Substitutions in a minibinder against a Serratia LuxR-type protein

The target is an HTH luxR-type domain-containing protein from Serratia.

Target sequence: MKYKPAINIYGVDSFFKYGVESVLADIPLHLPLEPGQAIPQIDIWVISQKCLTDVLPFVNRAAPKIPSIVFCSERCQRLLQGTPTDWSVCLFDLDITITRLKQELQKKLSMLFLMGRFDVNSPPKLNLSEMERETVRHLSMGHSPHRVAQLTHKSVKTISTHKRNSMKRLGVFSNQELMMKVKILGLH

Starting binder: PEEIIREWEARPINIKTLAFLATVRKMRENGTKLTDELVEELAEKLRNAKSYEEIEKIAEYYRNL

Structure prediction before any mutation:
């Protein structure tokens, strides 16, 4: 039974850490490990989402490269979906039940050990048109839609259409979410 | 005691649920006999806790029995 990944837990107090460690210890993993096979490192993040910027410590640090389990709100999950396929991330709602979490983690950890990564939802490639990408880039620089229209030689109505279409493709519902998503994906 | 524990495992992941389950696990590791009365006592105290500090005090008490 005893398989123990190296676990770092972020965004919570020590009490939450003990609780998550207890859940992980109860998961029955019967994986055929080769002698000398490295035990994977796993980061665990709890993003309470008081502000949209609460996602940034995860994005900006080592989390995208280390297999990561992230507990966060639906809004935070929308911001993190579609990240590059080289990120090894699985996302859970903050309100997931312990029973469901054990079931899902058993599947996810088995995949991690077997494949070396959590399974990636094949996120649709972000298929922003060149015009949509240009529009979003200018908006992320802080330009008003009127200014973007001037800079791109288009009508304000055209800029509004490109912005709206971009938001639909990115799964964001506000300017703040759009700006954060652009930052997370590095589209500027 | 297993039935009570299963009831708590069906709850959302939150500080009270995690406190309950972690405390039960530590009590087992320490050799504490988990009777229905003891587990229900812990559960009731955690249900009624109104602050993070109160939850910590409850968990600490039971972990050190």
């Amino acid at each position: 039974m005893k398989y123990k990944p190296a676990i770092n837990i972020y965004g919570v107090d020590s009490f939450f850490k003990y609780g998550v460690e207890s859940v992980l210890a109860d998961i029955p993993l019967h994986l055929p490990l080769e002698p000398g096979q490295a035990i994977p490192q796993i980061d665990i993040w709890v993003i309470s989402q008081k502000c949209l910027t609460d996602v940034l410590p995860f994005v900006n640090r080592a989390a995208p490269k280390i297999p990561s389990i992230v507990f966060c709100s639906e809004r935070c999950q929308r911001l993190l979906q579609g990240t590059p396929t080289d990120w090894s991330v699985c996302l859970f709602d903050l309100d997931i039940t312990i029973t469901r979490l054990k079931q899902e983690l058993q599947k996810k950890l088995s995949m991690l050990f077997l494949m070396g990564r959590f399974d990636v939802n094949s996120p649709p490639k972000l298929n922003l048109s060149e015009m949509e990408r240009e529009t979003v880039r200018h908006l992320s620089m802080g330009h008003s839609p009127h200014r973007v229209a001037q800079l791109t030689h288009k009508s304000v109505k055209t800029i509004s259409t490109h912005k709206r279409n971009s938001m639909k493709r990115l799964g964001v519902f506000s300017n703040q979410e759009l700006m954060m998503k652009v930052k997370i994906l590095g589209l500027h | 005691p297993e039935e009570i524990i299963r009831e708590w495992e069906a709850r959302p992941i939150n500080i009270k649920t995690l406190a309950f389950l972690a405390t039960v696990r530590k009590m087992r590791e320490n050799g504490t006999k988990l009777t229905d009365e003891l587990v229900e006592e812990l559960a009731e105290k955690l249900r009624n806790a109104k602050s993070y500090e109160e939850i910590e005090k409850i968990a600490e008490y039971y972990r050190n029995l």

Every structure and binding outcome here was predicted by computation, and none was measured.

The first variant changed the binder by A10→L + L18→N. A10 had grazed target T97 and T99, while L18, in the second helix, had rested on target F16 and G19. The predicted grip loosened, and the starting design remained the current lead. No reliable pose emerged, but a polar asparagine plausibly suited this nonpolar patch poorly.

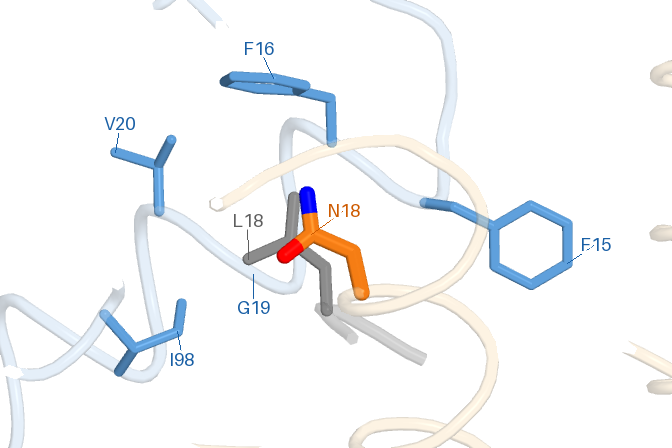
L18→N beside target F15, F16, G19, V20 and I98, with the old side chain gray, the new one orange and target residues blue. Throughout, dashed lines are the polar contacts of just the one model drawn; only those that persist from model to model count as bonds in the text.

Next came R11→K + A22→G. Loop residue R11 had formed a backbone hydrogen bond with target I98, and A22 had brushed target Y18, G19 and S22. Predicted binding moved neither up nor down appreciably, so the current lead stayed. Lysine offers the same backbone groups as arginine, though the pose was too uncertain to confirm that the bond survived.

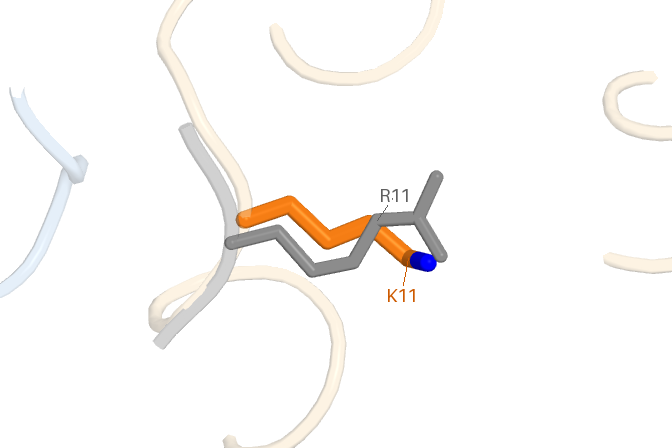
R11→K, with no target residue close enough to be drawn.

In I13→L + I55→E + A59→F, loop residue I13 had touched target F16, F71, L94, D95, I96 and I98, while I55 and A59 had met target F15 from the fourth helix. Computed affinity was about the same, and the variant was set aside. L13 kept only target F71, I98 and the backbone bond to I96. E55 scarcely reached target F15, whereas F59 met both F15 and Y18, so gains may have offset losses.

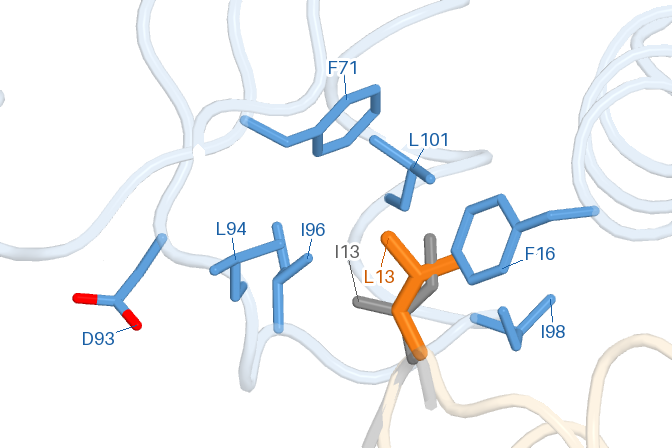
I13→L among target F16, F71, L94, I96 and I98.

The variant P12→Y + I15→V + L18→E altered binder residues that had lain against target D95, F15, and F16 and G19, respectively. Modelled binding was worse, and none of the substitutions was kept. The pose was unresolved, although burying a charged glutamate at position 18 was a likely cost.

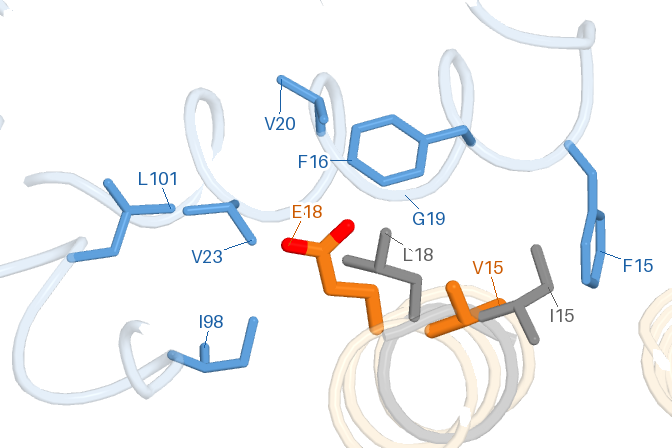
L18→E and I15→V near target F15, F16, G19 and I98, with the variant laid onto the earlier design's pose.

P12→W + L18→V replaced the proline beside target D95 and the leucine over target F16 and G19. The predicted hold weakened, leaving the current lead in place. With no trustworthy pose, either could have been responsible: valine has a shorter reach, and removing proline can relax a loop.

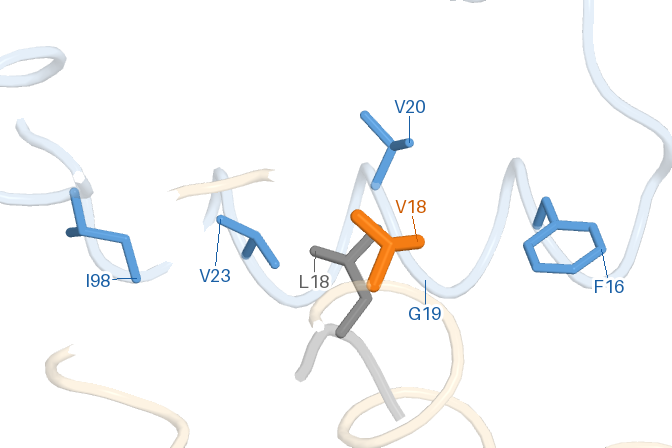
L18→V near target F16, G19, V20 and I98.

A19→F + A22→E enlarged two alanines in the binder's second helix, one against target F15 and the other just reaching target Y18, G19 and S22. Predicted binding went down, and both were dropped. The binder could not be placed with confidence; perhaps this helix lay too close to the target for larger side chains.

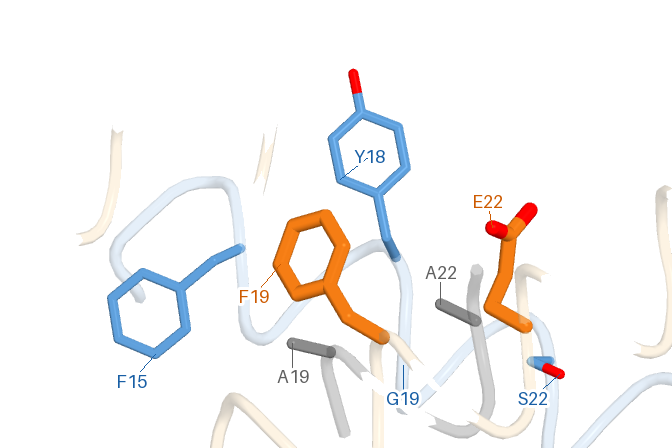
A22→E and A19→F facing target F15, Y18, G19 and S22.

P12→I + R63→Q removed the proline next to target D95 and a fourth-helix arginine that had skimmed target F15 and Y18. In silico, affinity fell, and the current lead stood. No dependable pose resulted. Every variant lacking P12 had fared worse, hinting that proline shaped the loop, but each carried other substitutions.

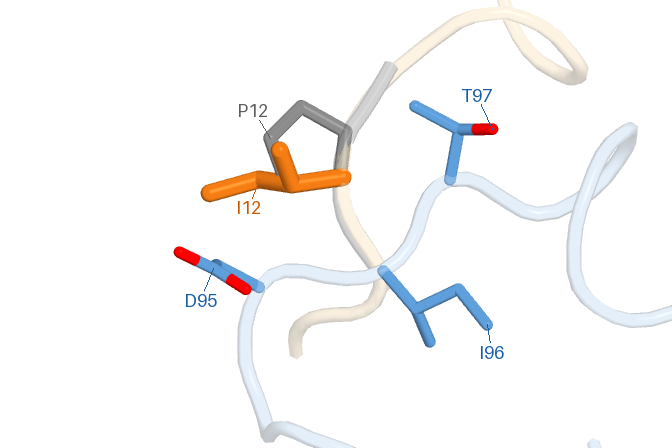
P12→I beside target D95, I96 and T97.

L21→V + R25→H changed second-helix residues that had touched target I98 and S22, respectively. Predicted binding was better, and this variant became the current lead. Both new side chains kept those partners. Binder E56 gained contact with target F15, while R11 lost its backbone bond to target I98 and I13 lost target L94. These shifts did not clearly explain the gain.

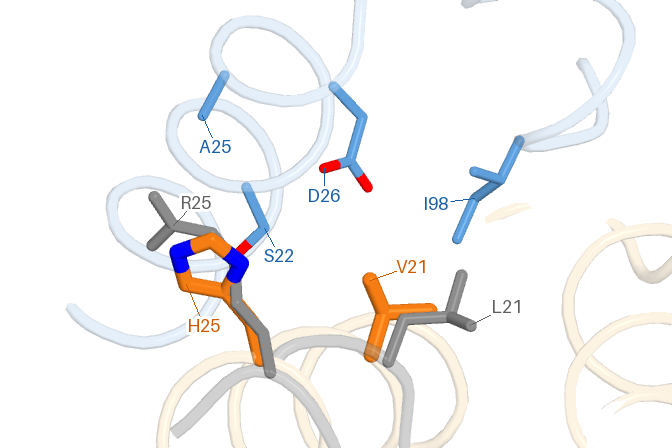
R25→H and L21→V near target S22, A25, D26 and I98.

Then came E9→Q + I55→F. E9, in the first helix, had lain against target I98, bonded through its backbone to target I98 and T99, and formed a salt bridge with target K102. I55 had touched target F15. The modelled grip slackened, so neither substitution was retained. Q9 preserved the backbone bonds but lost the salt bridge, and F55 had no stable target contact. Either loss could have mattered.

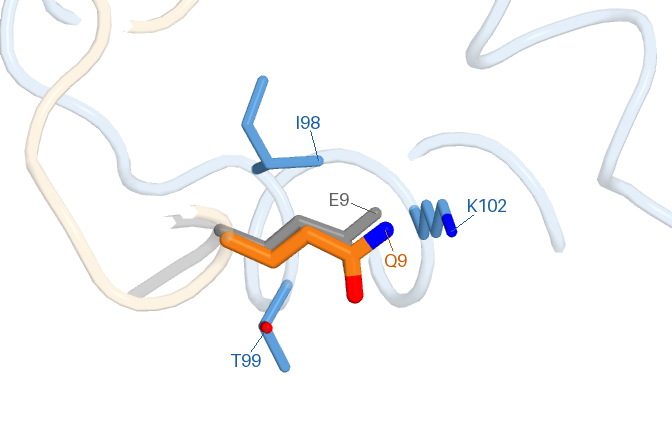
E9→Q beside target I98, T99 and K102.

A10→R + L18→F revisited the alanine at the edge of target T97 and T99 and the leucine on target F16 and G19. Predicted binding stayed roughly level, and the current lead was unchanged. R10 remained peripheral, while F18 additionally reached target V20 and I98. Binder I13 regained target L94, and Y52 hydrogen-bonded to target S14. Why the extra contacts brought no benefit was unclear.

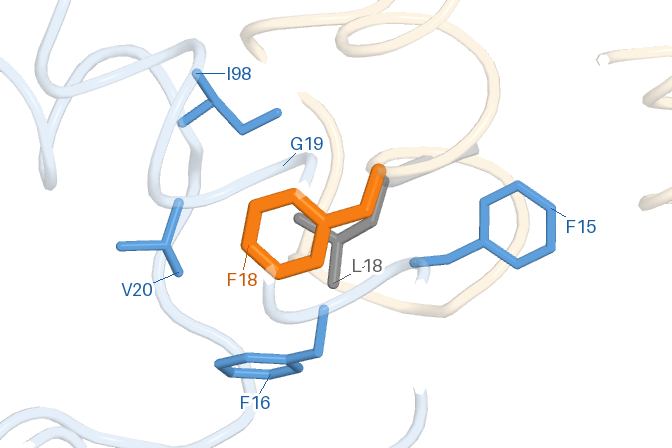
L18→F among target F15, F16, G19, V20 and I98.

In I15→T + L18→F, the outgoing isoleucine had touched target F15, and the leucine target F16 and G19. Computed affinity rose greatly, making this the current lead. T15 kept target F15 and added contact and a hydrogen bond with target D13, while F18 settled among target F15, F16, G19, V20, I98 and L101. Threonine's hydroxyl and methyl likely suited an acid beside an aromatic ring, and phenylalanine could fill the hollow left by the target's glycine. Since F18 had brought no gain alongside R10, the pairing may have mattered.

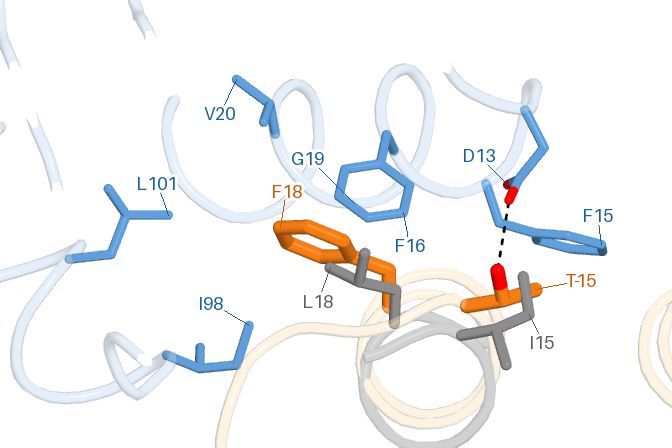
L18→F and I15→T with target D13, F15, F16, G19, V20, I98 and L101.

The next variant was E9→W + I13→V + E60→D. E9 had held target I98, T99 and K102; I13 had touched target F71, I96 and I98; E60 had no lasting target partner. Predicted binding improved, and all three substitutions entered the current lead. W9 gave up the salt bridge but kept the backbone bonds and spread across target V23, D26, I98 and K102. V13 retained its predecessor's contacts, and D60 stayed clear of the target. The broad tryptophan ring was the likeliest contributor, though it was not tested alone.

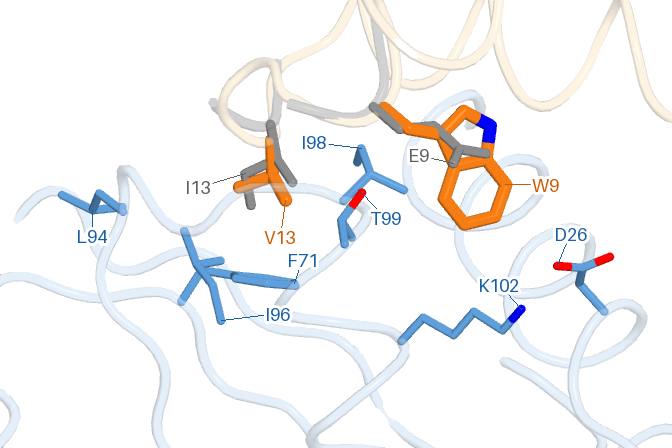
E9→W and I13→V near target D26, F71, I96, I98, T99 and K102.

W9→E + T15→S + K33→E removed the ring covering target V23, D26, I98 and K102, trimmed the threonine on target D13 and F15, and reversed a loop charge with no persistent target contact. The predicted grip eased, and the current lead was kept. E9 restored the salt bridge but lost target V23 and D26. S15 retained only the hydrogen bond to target D13, and binder T17 lost target I98. Polar bonds apparently could not make up for the lost packing.

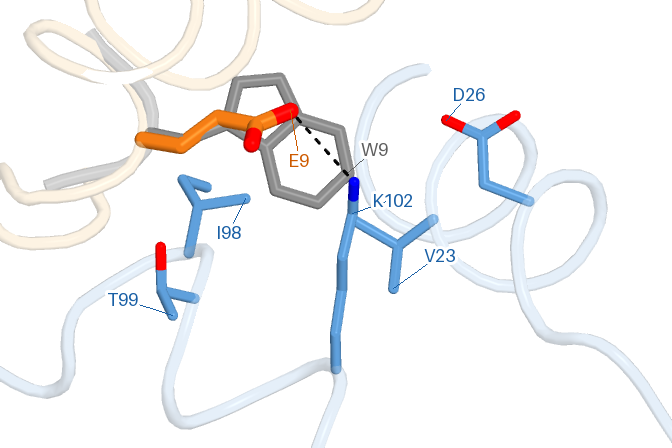
W9→E beside target V23, D26, I98, T99 and K102.

F18→V + A19→R changed the phenylalanine nestled among target F15, F16, G19, V20, I98 and L101, and the alanine against target F15. Modelled binding dropped steeply, and the variant was discarded. No credible pose was found. Valine probably left the hollow underfilled, and arginine may have crowded target F15.

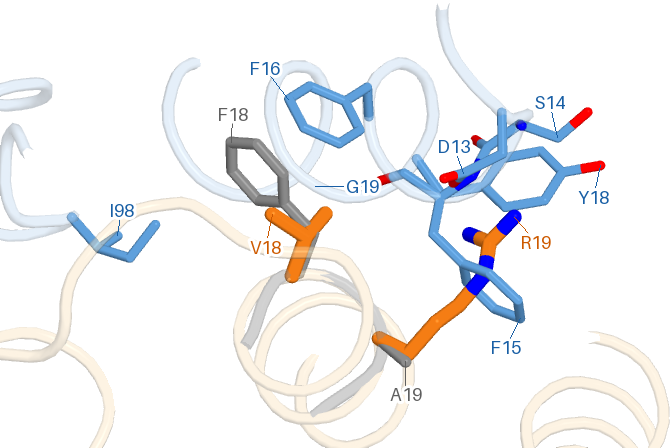
F18→V and A19→R near target D13, F15, F16, G19 and I98, with the variant laid onto the earlier design's pose.

W9→E + V21→L restored two starting residues, replacing the tryptophan over target V23, D26, I98 and K102 and the valine against target I98. In silico, affinity declined, so the current lead stood. E9 paired with target K102 but also sat near the like charge of target D26. L21 still touched target I98, yet binder F18 lost target V20 and L101, suggesting that its ring was less deeply seated.

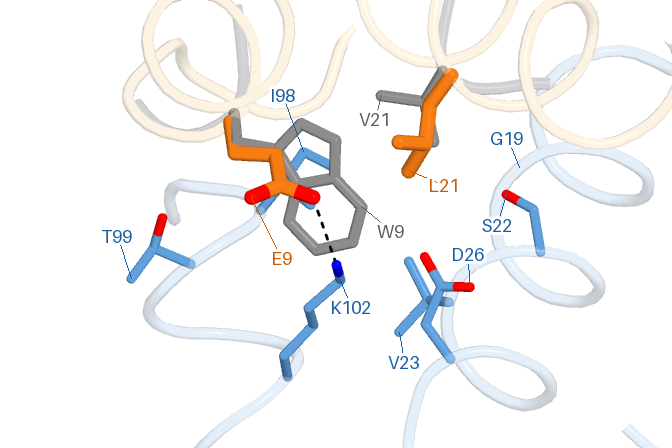
W9→E and V21→L near target V23, D26, I98 and K102.

F18→Y + Y52→F + A59→E altered the ring in the hollow around target G19, a tyrosine against target D13 and F15, and an alanine against target F15. Predicted binding was far worse, and nothing was carried forward. The pose was indeterminate. Burying a hydroxyl at position 18 or setting a charge against target F15 could each have been costly.

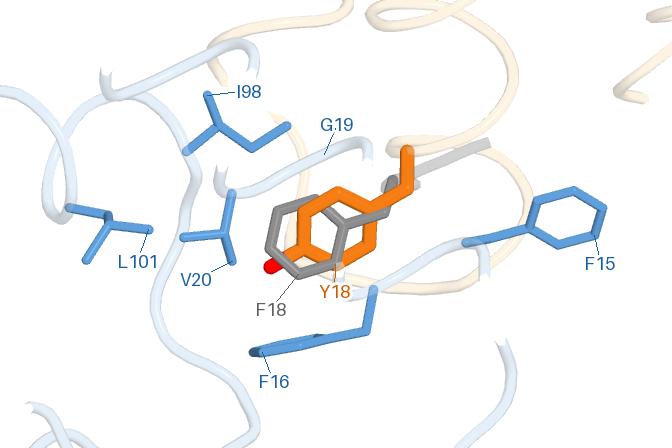
F18→Y among target F15, F16, G19, V20, I98 and L101.

In R11→E + T17→N + F18→L, R11 had bonded to the backbone of target I98, T17 had leaned on that same residue, and F18 had occupied the adjoining hollow. The computed hold weakened greatly, and the current lead remained. No convincing pose emerged, but smaller or more polar side chains around target I98 plausibly eroded the nonpolar core.

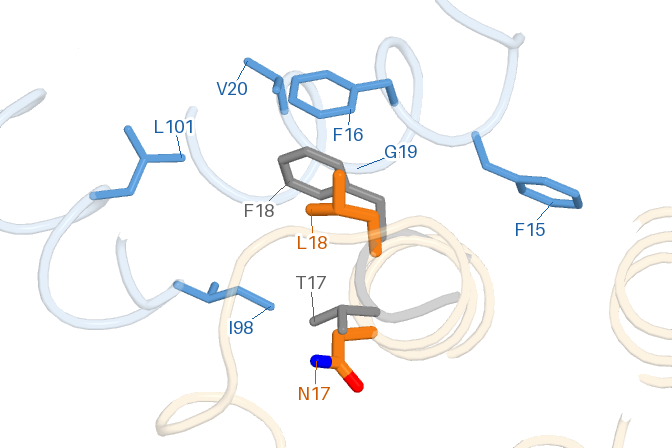
F18→L and T17→N near target F15, F16, G19, V20, I98 and L101.

V21→I + T23→S + K26→R changed the valine touching target I98 and two second-helix residues without regular target contacts. Predicted binding was essentially unaffected, and the current lead was retained. I21 still met target I98, while S23 and R26 stayed off the interface. Binder F18 lost target V20, apparently at little cost.

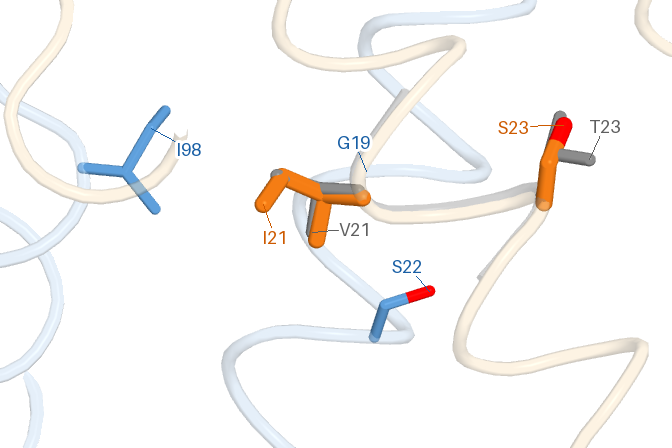
V21→I and T23→S near target G19, S22 and I98.

The best design overall carried E9→W + I13→V + I15→T + L18→F + L21→V + R25→H + E60→D. It was predicted to bind far better than the starting design, with a confidently modelled interface.

Final binder: PEEIIREWWARPVNTKTFAFVATVHKMRENGTKLTDELVEELAEKLRNAKSYEEIEKIADYYRNL

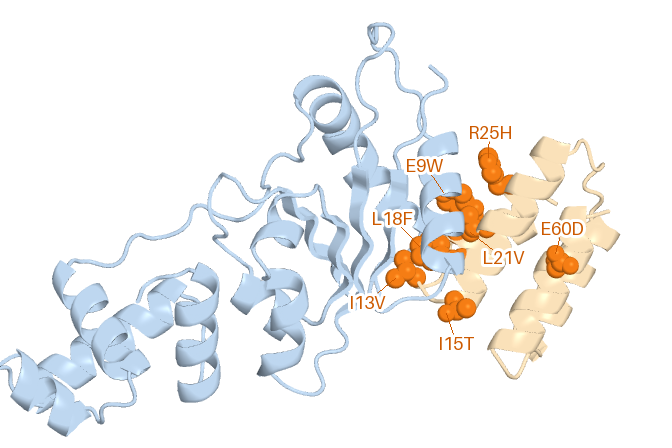
The whole final complex, with the target pale blue, the binder pale orange and side chains that differ from the start as orange spheres.

The predictions favor a binder that covers the target's nonpolar surface around F15, F16, G19, V20, I98 and L101. At binder position 18 they favor phenylalanine, paired with threonine at 15 to hydrogen-bond to target D13 while touching target F15. They favor tryptophan at binder position 9, reaching target V23, D26 and K102, and backbone bonds from binder positions 9, 11 and 13 to target I96, I98 and T99. Compact branched side chains suit binder positions 13 and 21, and binder T17, A19, Y52, I55 and A59 help enclose target I98 and F15.

The predictions argue against smaller or more polar residues at binder position 18, glutamate in place of W9, bulk at 19, and replacing P12. Because substitutions always came in groups, these preferences are inferences from recurring patterns rather than isolated effects.